# A minibinder against a Roseateles PIN domain

The target is a PIN domain-containing protein from Roseateles, possibly just one domain of it. Its binding site combined a largely nonpolar helical face with a long loop and the start of the helix that follows. Every structure and binding effect described here is a prediction from computation, and none was measured.

Target sequence: MSRSRPSSAVRVVLDPALVLRALLRSDETARQLRAAWQQGFIRPLISAADAAQLVRALAYPPLGLSAAEREELLADYLPYVDAVRADSLVRGAVPRLDPVQVQQIQLARHGQARWLITASEDLLAWSAAAGRLQRELRDQCTVVAVSSWYRVLTPSQRTQLLC

The starting binder, 79 residues long: MSKFTRKQLIKELKLFNKQYSKLYKEAKKEVGDSVKKSSPDKLLDVDFEKKSDKELYKIFDKWFKFFYGGLDIEELIKK

Predicted starting complex, target first:
């Protein structure tokens, strides 16, 4: 049964690595992120390319997942995300980032994300640097480290999720 | 641990090449020479049929880390 998405969920972009961690690990951060999107506290954004890559990655033989397990993991995530239209996501100058990081920034810009949660020190440093694009992004979207991801939650949500 | 067949591994490496080439062209269109050089560029010219399985796994590991923010796929297995 597809879950209804609350209208108040905060829109976030998650690193691809963080998505895999959230689906495959049982550490505290993984469990909390899963609970956050399941409870409608966050709404992850995804492009068609991101979805295709996720499906491929879950099928990588080292992970040892059966077809049924892969289907369950996708059902735990995809019903809770918003798709961002894939036409022309790359626009404007996003200097000093690799192509994957450029795509993440553009996903956040075009998808109106309030937060981008990343383990990338390069992306964190880029987002804090001086620059017109960085300033424009900061007006809409805060880039935050994985260790500080709970900042995307309200105090009430933190109490409900972290306690 | 890893159970890729050689055929599966080469197929996946070709998919990484295609995906990277598309992303790079899109990024270069937007920011020109400001697109950051990355180590995967040298992996685009590799003749996979001439590489050992060990070499192919190293290439896969580099691509996976590139697309997944430095993550080692083996870390996902340990839960």
């Amino acid at each position: 049964m597809s879950r209804s998405r609350p209208s108040s969920a905060v829109r976030v972009v998650l690193d691809p690595a963080l998505v895999l961690r959230a689906l495959l690990r049982s550490d505290e951060t993984a469990r909390q992120l899963r609970a956050a999107w399941q409870q409608g506290f966050i709404r992850p954004l995804i492009s068609a390319a991101d979805a295709a890559q996720l499906v491929r990655a879950l099928a990588y033989p080292p992970l040892g997942l059966s077809a049924a397990e892969r289907e369950e993991l996708l059902a735990d995530y995809l019903p809770y995300v918003d798709a961002v239209r894939a036409d022309s996501l790359v626009r404007g100058a996003v200097p000093r980032l690799d192509p994957v990081q450029v795509q993440q920034i553009q996903l956040a810009r075009h998808g109106q994300a309030r937060w981008l949660i990343t383990a990338s020190e390069d992306l964190l440093a880029w987002s804090a640097a001086a620059g017109r694009l960085q300033r424009e992004l900061r007006d809409q979207c805060t880039v935050v480290a994985v260790s500080s991801w709970y900042r995307v939650l309200t105090p009430s949500q933190r109490t409900q999720l972290l306690c | 641990m890893s159970k890729f067949t050689r055929k599966q591994l080469i197929k996946e490496l070709k998919l990484f090449n295609k995906q990277y080439s598309k992303l790079y062209k899109e990024a270069k269109k937007e920011v020109g020479d400001s697109v950051k050089k990355s180590s995967p560029d040298k992996l685009l010219d590799v003749d996979f049929e001439k590489k050992s399985d060990k070499e192919l796994y190293k290439i896969f590991d580099k691509w996976f880390k590139f697309f997944y923010g430095g993550l080692d796929i083996e870390e996902l297995i340990k839960k």

The target's helical face included Leu20 and Arg56, bordered by Tyr60 and Pro62, while its long loop ran from Leu89 to Asp98, ahead of Pro99. Each trial applied a pair of mutations to the working design, the best binder so far, and was compared with it.

## The helical face around Leu20 and Tyr60

Trial 1 combined E26A and Y68R, and predicted affinity decreased sharply. No reliable binding arrangement emerged. The binder's Glu26 had made no lasting contact, but its Tyr68 had rested against the target's Pro16, Ala17 and Leu20 and hydrogen-bonded to Gln53. Placing a charge in this mostly nonpolar pocket was the likelier cause.

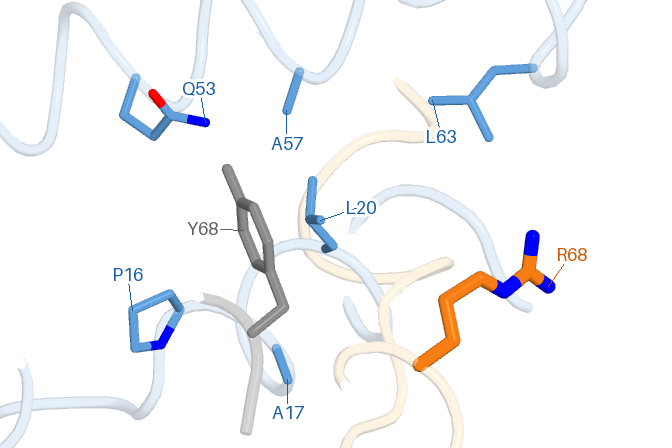
Y68R overlaid on the earlier pose near target Pro16, Ala17, Leu20 and Gln53, with the old side chain gray, the new one orange and target residues blue. Dashes in these pictures mark polar contacts in a single prediction; the description keeps to bonds found in a majority of the models.

With F64V and I73T, trial 2 came out behind in the prediction. The binder's Phe64 had covered target Leu20 and Tyr60, and its Ile73 had met Tyr60, Pro62 and Leu63. Neither smaller replacement held a contact, and the binder shifted, losing its hydrogen bond to Gln53. Valine and threonine probably lacked the reach to cover this hydrophobic surface.

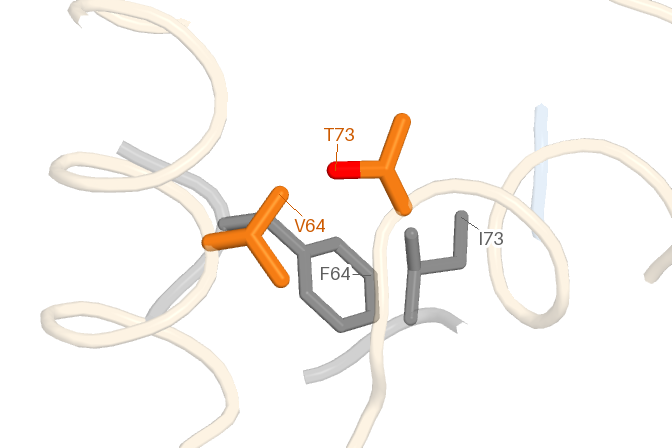
I73T and F64V, with the old binder overlaid on the new pose and no target residue near enough to draw.

Trial 3 introduced F4Y and F64Y and was much less likely to bind, by the model. The binder's Phe4 had lain against target Tyr60, Pro61 and Pro62, with Phe64 on Tyr60's helical patch, but the variant could not be placed with confidence. Each mutation added only a hydroxyl, which can be costly if buried without a hydrogen-bond partner.

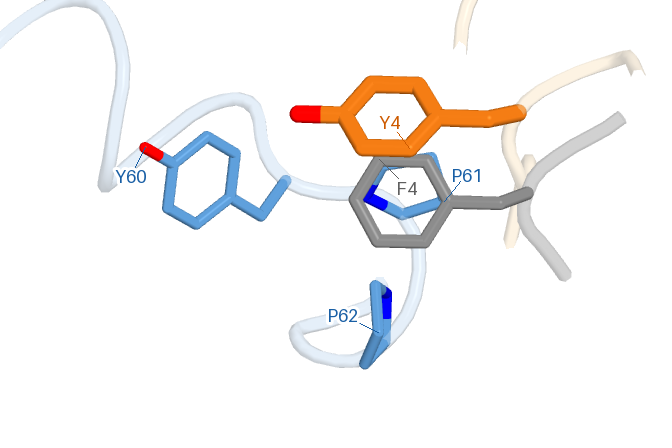
F4Y overlaid on the earlier pose beside target Tyr60, Pro61 and Pro62.

F4W and V31L, in trial 4, brought a large decrease in predicted affinity. Both enlarged a contacting binder residue, Phe4 at the target's Tyr60 edge and Val31, on the first helix, at target Val94. With no dependable pose to inspect, the responsibility could not be divided.

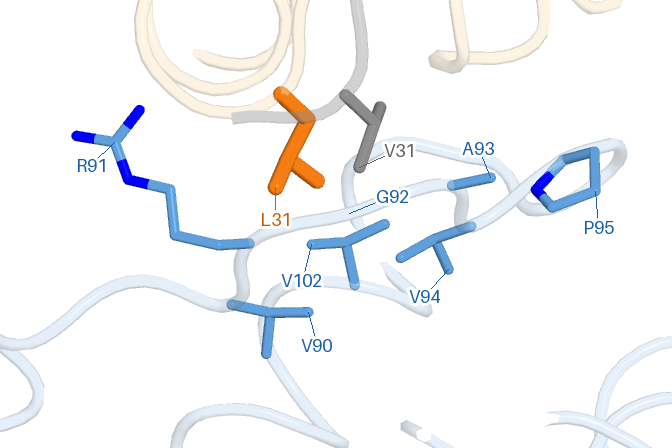
V31L beside target Val90, Gly92, Val94 and Val102.

## The Val94 loop and the Gln53 pocket

Trial 5 paired S2K with V31Y, and predicted affinity increased. Binder position 2 only grazed target Pro62, before and after. Where Val31 had met Val94 alone, Tyr31 also reached the target's Val102, although binder Ala27 slipped off Pro99. The ring spanning loop and helix plausibly supplied the gain. Both mutations entered the working design.

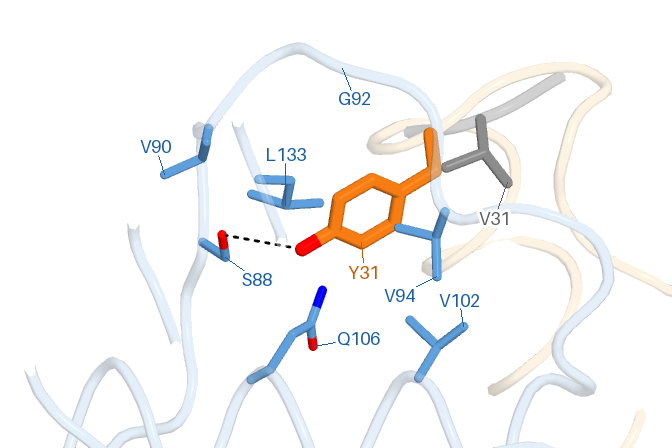
V31Y among target Val90, Gly92, Val94 and Val102.

In trial 6, V35I and Y68W came out ahead in the prediction. The binder's Val35 had touched only target Pro99, whereas Ile35 also met Val94, Asp98 and Val102. Trp68 gave up the tyrosine's Ala17 contact and Gln53 hydrogen bond, but stayed against Pro16, Leu20 and Gln53 and extended to Leu54 and Ala57. Fuller nonpolar packing at either site could have explained the gain.

Both mutations were carried forward. In this working design, binder Ala27 again touched target Pro99, and Tyr31 also lay along Leu89, Val90 and Gly92, hydrogen-bonding to the Val90 backbone.

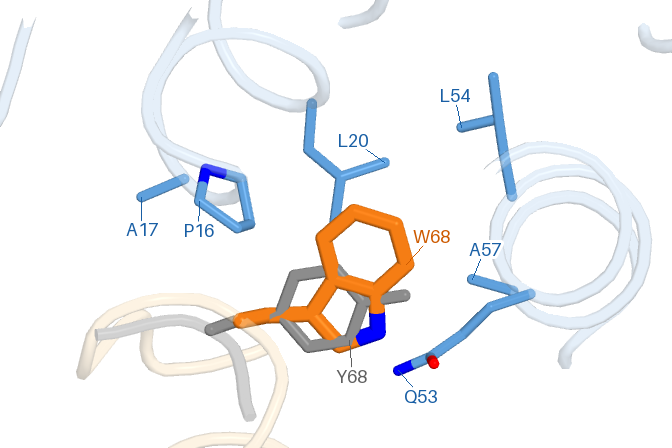
Y68W among target Pro16, Leu20, Gln53, Leu54 and Ala57.

S34L and W68L made trial 7 far less likely to bind, by the model. The binder's Ser34 had hydrogen-bonded to the backbone of target Val94, and leucine exchanged that for contact with Ala93. Leu68 retained Leu20 and Gln53 and formed a backbone hydrogen bond with Ala17, but lost Pro16, Leu54 and Ala57. The pocket appeared underfilled without a ring.

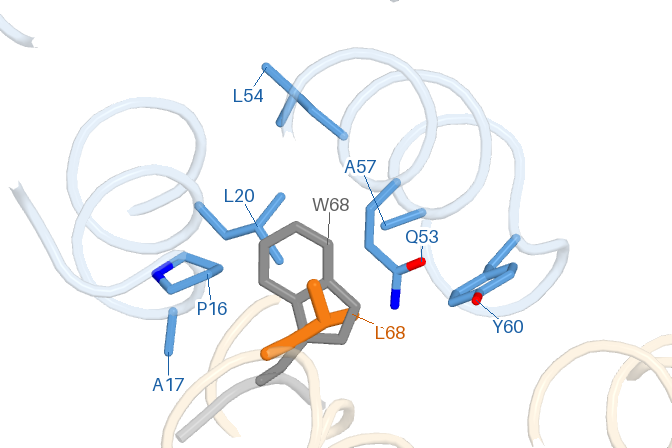
W68L among target Pro16, Ala17, Leu20, Gln53, Leu54 and Ala57.

## Pro99 and the neighboring surfaces

Trial 8, with A27R and Y31F, fell far behind in the prediction. Binder Arg27 still touched target Pro99. Phe31, lacking the hydroxyl, lost the hydrogen bond to Val90 and lay against Val94, Pro95 and Arg96 instead. The hydroxyl may have held the ring in place, though the bulky arginine could also have displaced the helix.

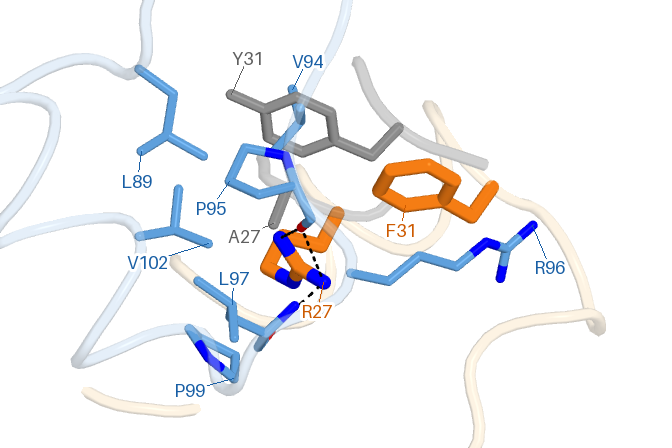
Y31F and A27R near target Leu89, Val94, Pro95, Arg96 and Pro99, with the old binder overlaid on the new pose.

Predicted affinity decreased steeply in trial 9, which carried M1K and Y20R. Binder position 1 stayed clear of the target. Arg20 abandoned the contact that Tyr20 had made with target Pro99, and the binder's Tyr24 lost Pro99 too. Aromatic rings stack well against proline, and a flexible, charged chain was probably a poor substitute.

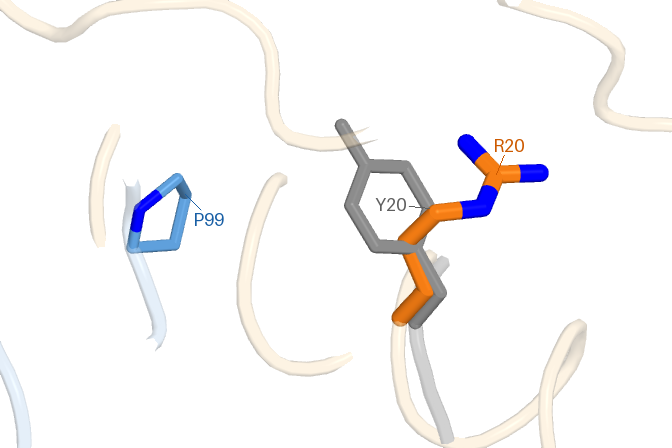
Y20R beside target Pro99.

Trial 10 tested F16L and K36F and was less likely to bind, by the model. Binder position 16 remained marginal. Lys36 had touched target Arg96, formed a backbone hydrogen bond with Leu97 and made a salt bridge to Asp122, while Phe36 merely met Pro99. The binder's Lys37 took over the salt bridge, so the lost grip on the loop may have mattered more than the charge.

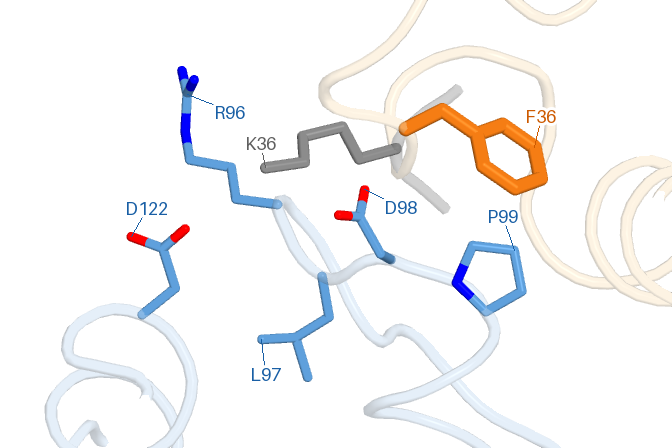
K36F near target Arg96, Leu97, Pro99 and Asp122.

For A27L and F60V in trial 11, predicted affinity decreased greatly. The model found no convincing pose. The binder's Ala27 had sat against target Pro99, and its Phe60 against target Tyr60. Crowding at the first site and loss of an aromatic contact at the second were both plausible.

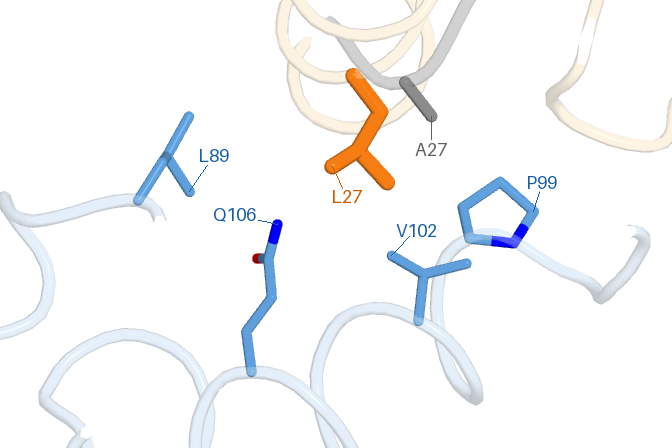
A27L near target Leu89, Pro99, Val102 and Gln106.

Y31T and K36L put trial 12 behind in the prediction. Binder Thr31 reached only target Ala93 and Val94, without the tyrosine's hydrogen bond, and Leu36 scarcely brushed Leu97. Lys37 again stepped in at target Asp122, but the binder's backbone hydrogen bonds to the loop were gone, which likely loosened that side of the interface.

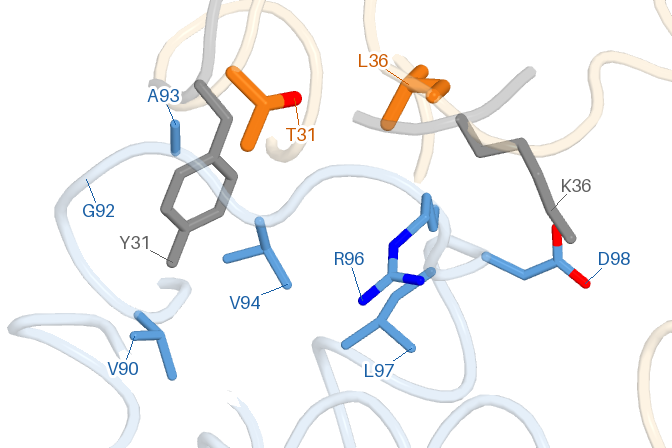
Y31T and K36L along target Val90, Ala93, Val94, Arg96 and Leu97.

## The Tyr60 edge and the adjoining helices

Trial 13 joined F4A with A27N and came out far behind in the prediction. Binder Ala4 kept target Pro61 but lost Tyr60 and Pro62, and binder Glu12 no longer hydrogen-bonded to Tyr60. Asn27 added target Leu89 to its Pro99 contact, to no evident benefit. A methyl group seemed too small to replace the ring at position 4.

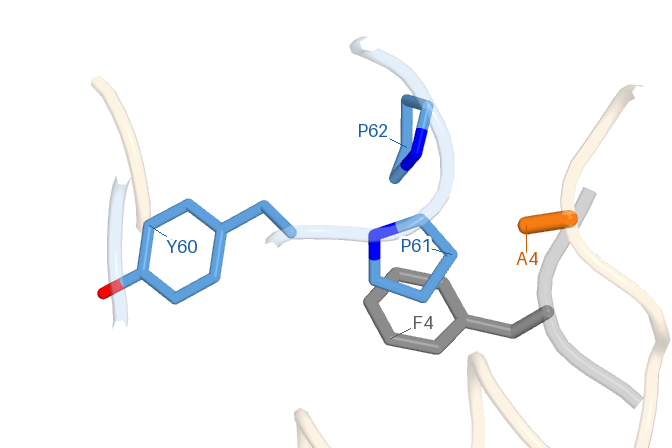
F4A beside target Tyr60, Pro61 and Pro62.

With E12P and I73L, trial 14 was much less likely to bind, by the model. No trustworthy complex was obtained. The binder's Glu12 had formed a salt bridge with target Arg56 and a hydrogen bond with Tyr60. Proline can do neither and tends to break helices, so the subtler change at Ile73, beside target Pro62 and Leu63, could not be judged.

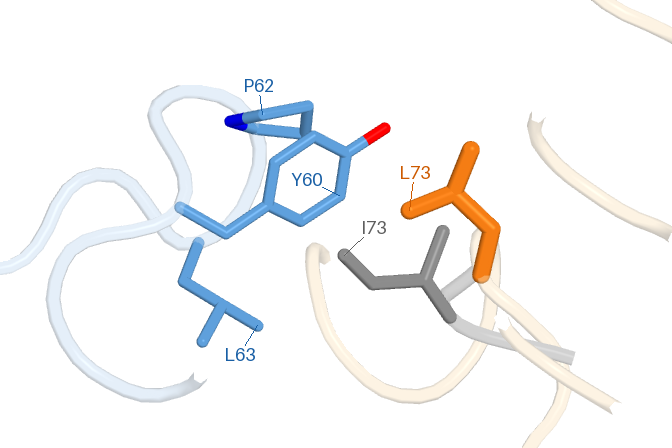
I73L beside target Tyr60, Pro62 and Leu63.

A large decrease in predicted affinity followed A27Y and L76T in trial 15. Binder Tyr27 gained target Leu89, Val102 and Gln103 and a hydrogen bond to Gln106, yet Tyr31 lost Leu89. On the binder's last helix, Thr76 kept target Leu24 but lost Leu20. The new contacts may have come at the expense of better ones.

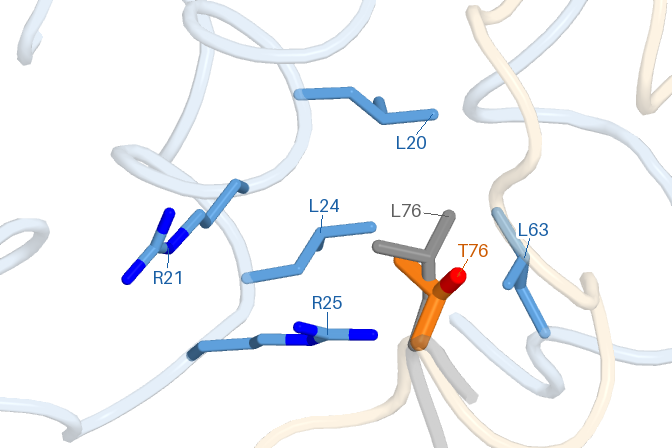
L76T near target Leu20, Arg21, Leu24 and Arg25.

Trial 16 made E12D and F64S, and predicted affinity decreased substantially. Binder Asp12 preserved the glutamate's interactions with target Arg56 and Tyr60, whereas Ser64 lost hold of both Leu20 and Tyr60. Contacts along the target's long loop thinned as well. The missing phenyl ring was the more probable cause, consistent with the valine in trial 2.

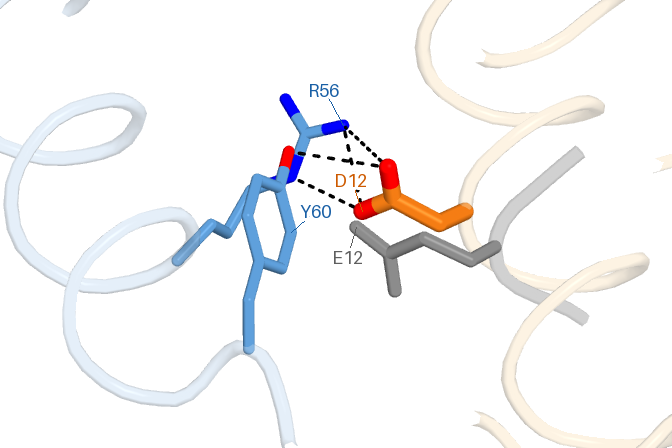
E12D beside target Arg56 and Tyr60.

W68F and L76E left trial 17 behind in the prediction. Binder Phe68 retained most of the tryptophan's pocket, touching target Ala17 but losing Leu54. Glu76 traded Leu20 and Leu24 for a salt bridge to target Arg25. An exposed ion pair may have been poor compensation for hydrophobic packing.

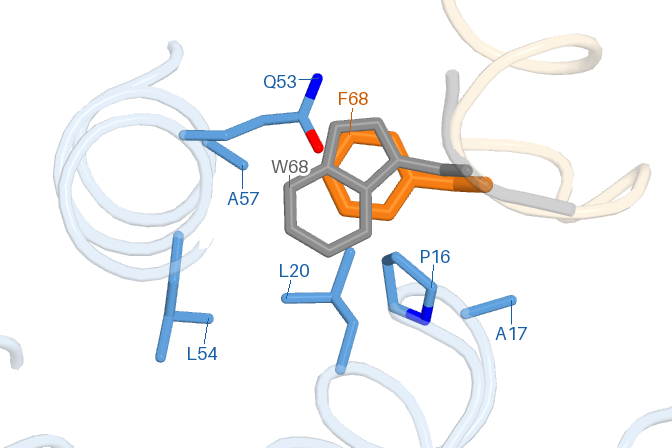
W68F among target Pro16, Ala17, Leu20, Gln53, Leu54 and Ala57.

Trial 18 used F4L and F16A and was far less likely to bind, by the model. Binder position 16 barely reached the target in either form. Leu4, like the earlier alanine, held only target Pro61, and binder Glu12 came away from Tyr60. This suggested that the edge needed a ring, though losing Phe16 could also have unsettled the binder's fold.

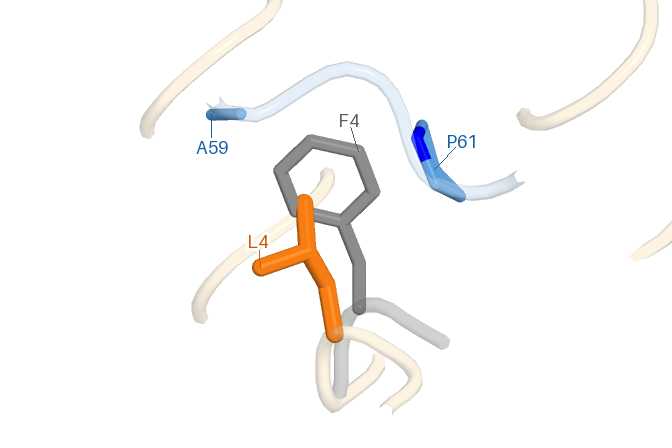
F4L near target Ala59 and Pro61, with the old binder overlaid on the new pose.

## The resulting interface

The best design overall came from trial 6 and carried S2K, V31Y, V35I and Y68W. It came out far ahead of the start in the prediction, with a confidently modelled interface.

Final sequence: MKKFTRKQLIKELKLFNKQYSKLYKEAKKEYGDSIKKSSPDKLLDVDFEKKSDKELYKIFDKWFKFFWGGLDIEELIKK

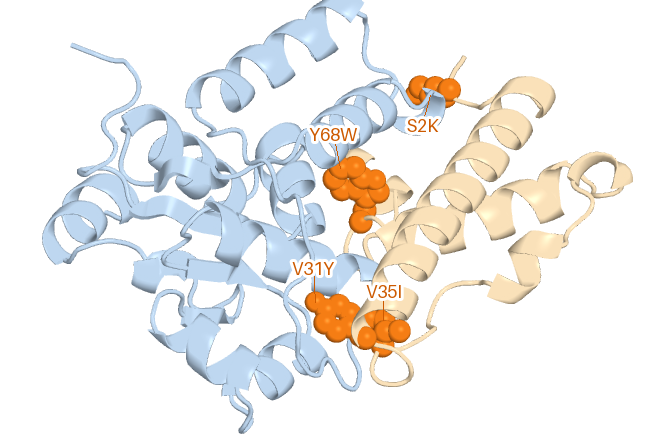
The whole final complex, with the target pale blue, the binder pale orange and side chains that differ from the start as orange spheres.

Because mutations came in pairs, the preferences at single positions remained inferences. On the target's helical face, the predictions favored a large aromatic at binder position 68, best of all tryptophan, in the pocket between Pro16 and Ala57. They favored phenylalanine at binder positions 4, 60 and 64 around target Tyr60, with Ile73 and Leu76 covering the adjacent nonpolar surface and an acid at position 12 facing target Arg56.

Along the target's loop, the predictions favored binder Tyr31 for its ring and hydroxyl, Ile35 for packing, and Ser34 and Lys36 for polar contacts. Against target Pro99, they favored the binder's aromatic Tyr20 and small Ala27.

The changes to avoid, by the model, were enlarging binder position 27, shrinking or adding hydroxyls to the phenylalanines at 4 and 64, placing charges on nonpolar patches, putting proline in the first helix and giving up hydrogen bonds to the target loop's backbone.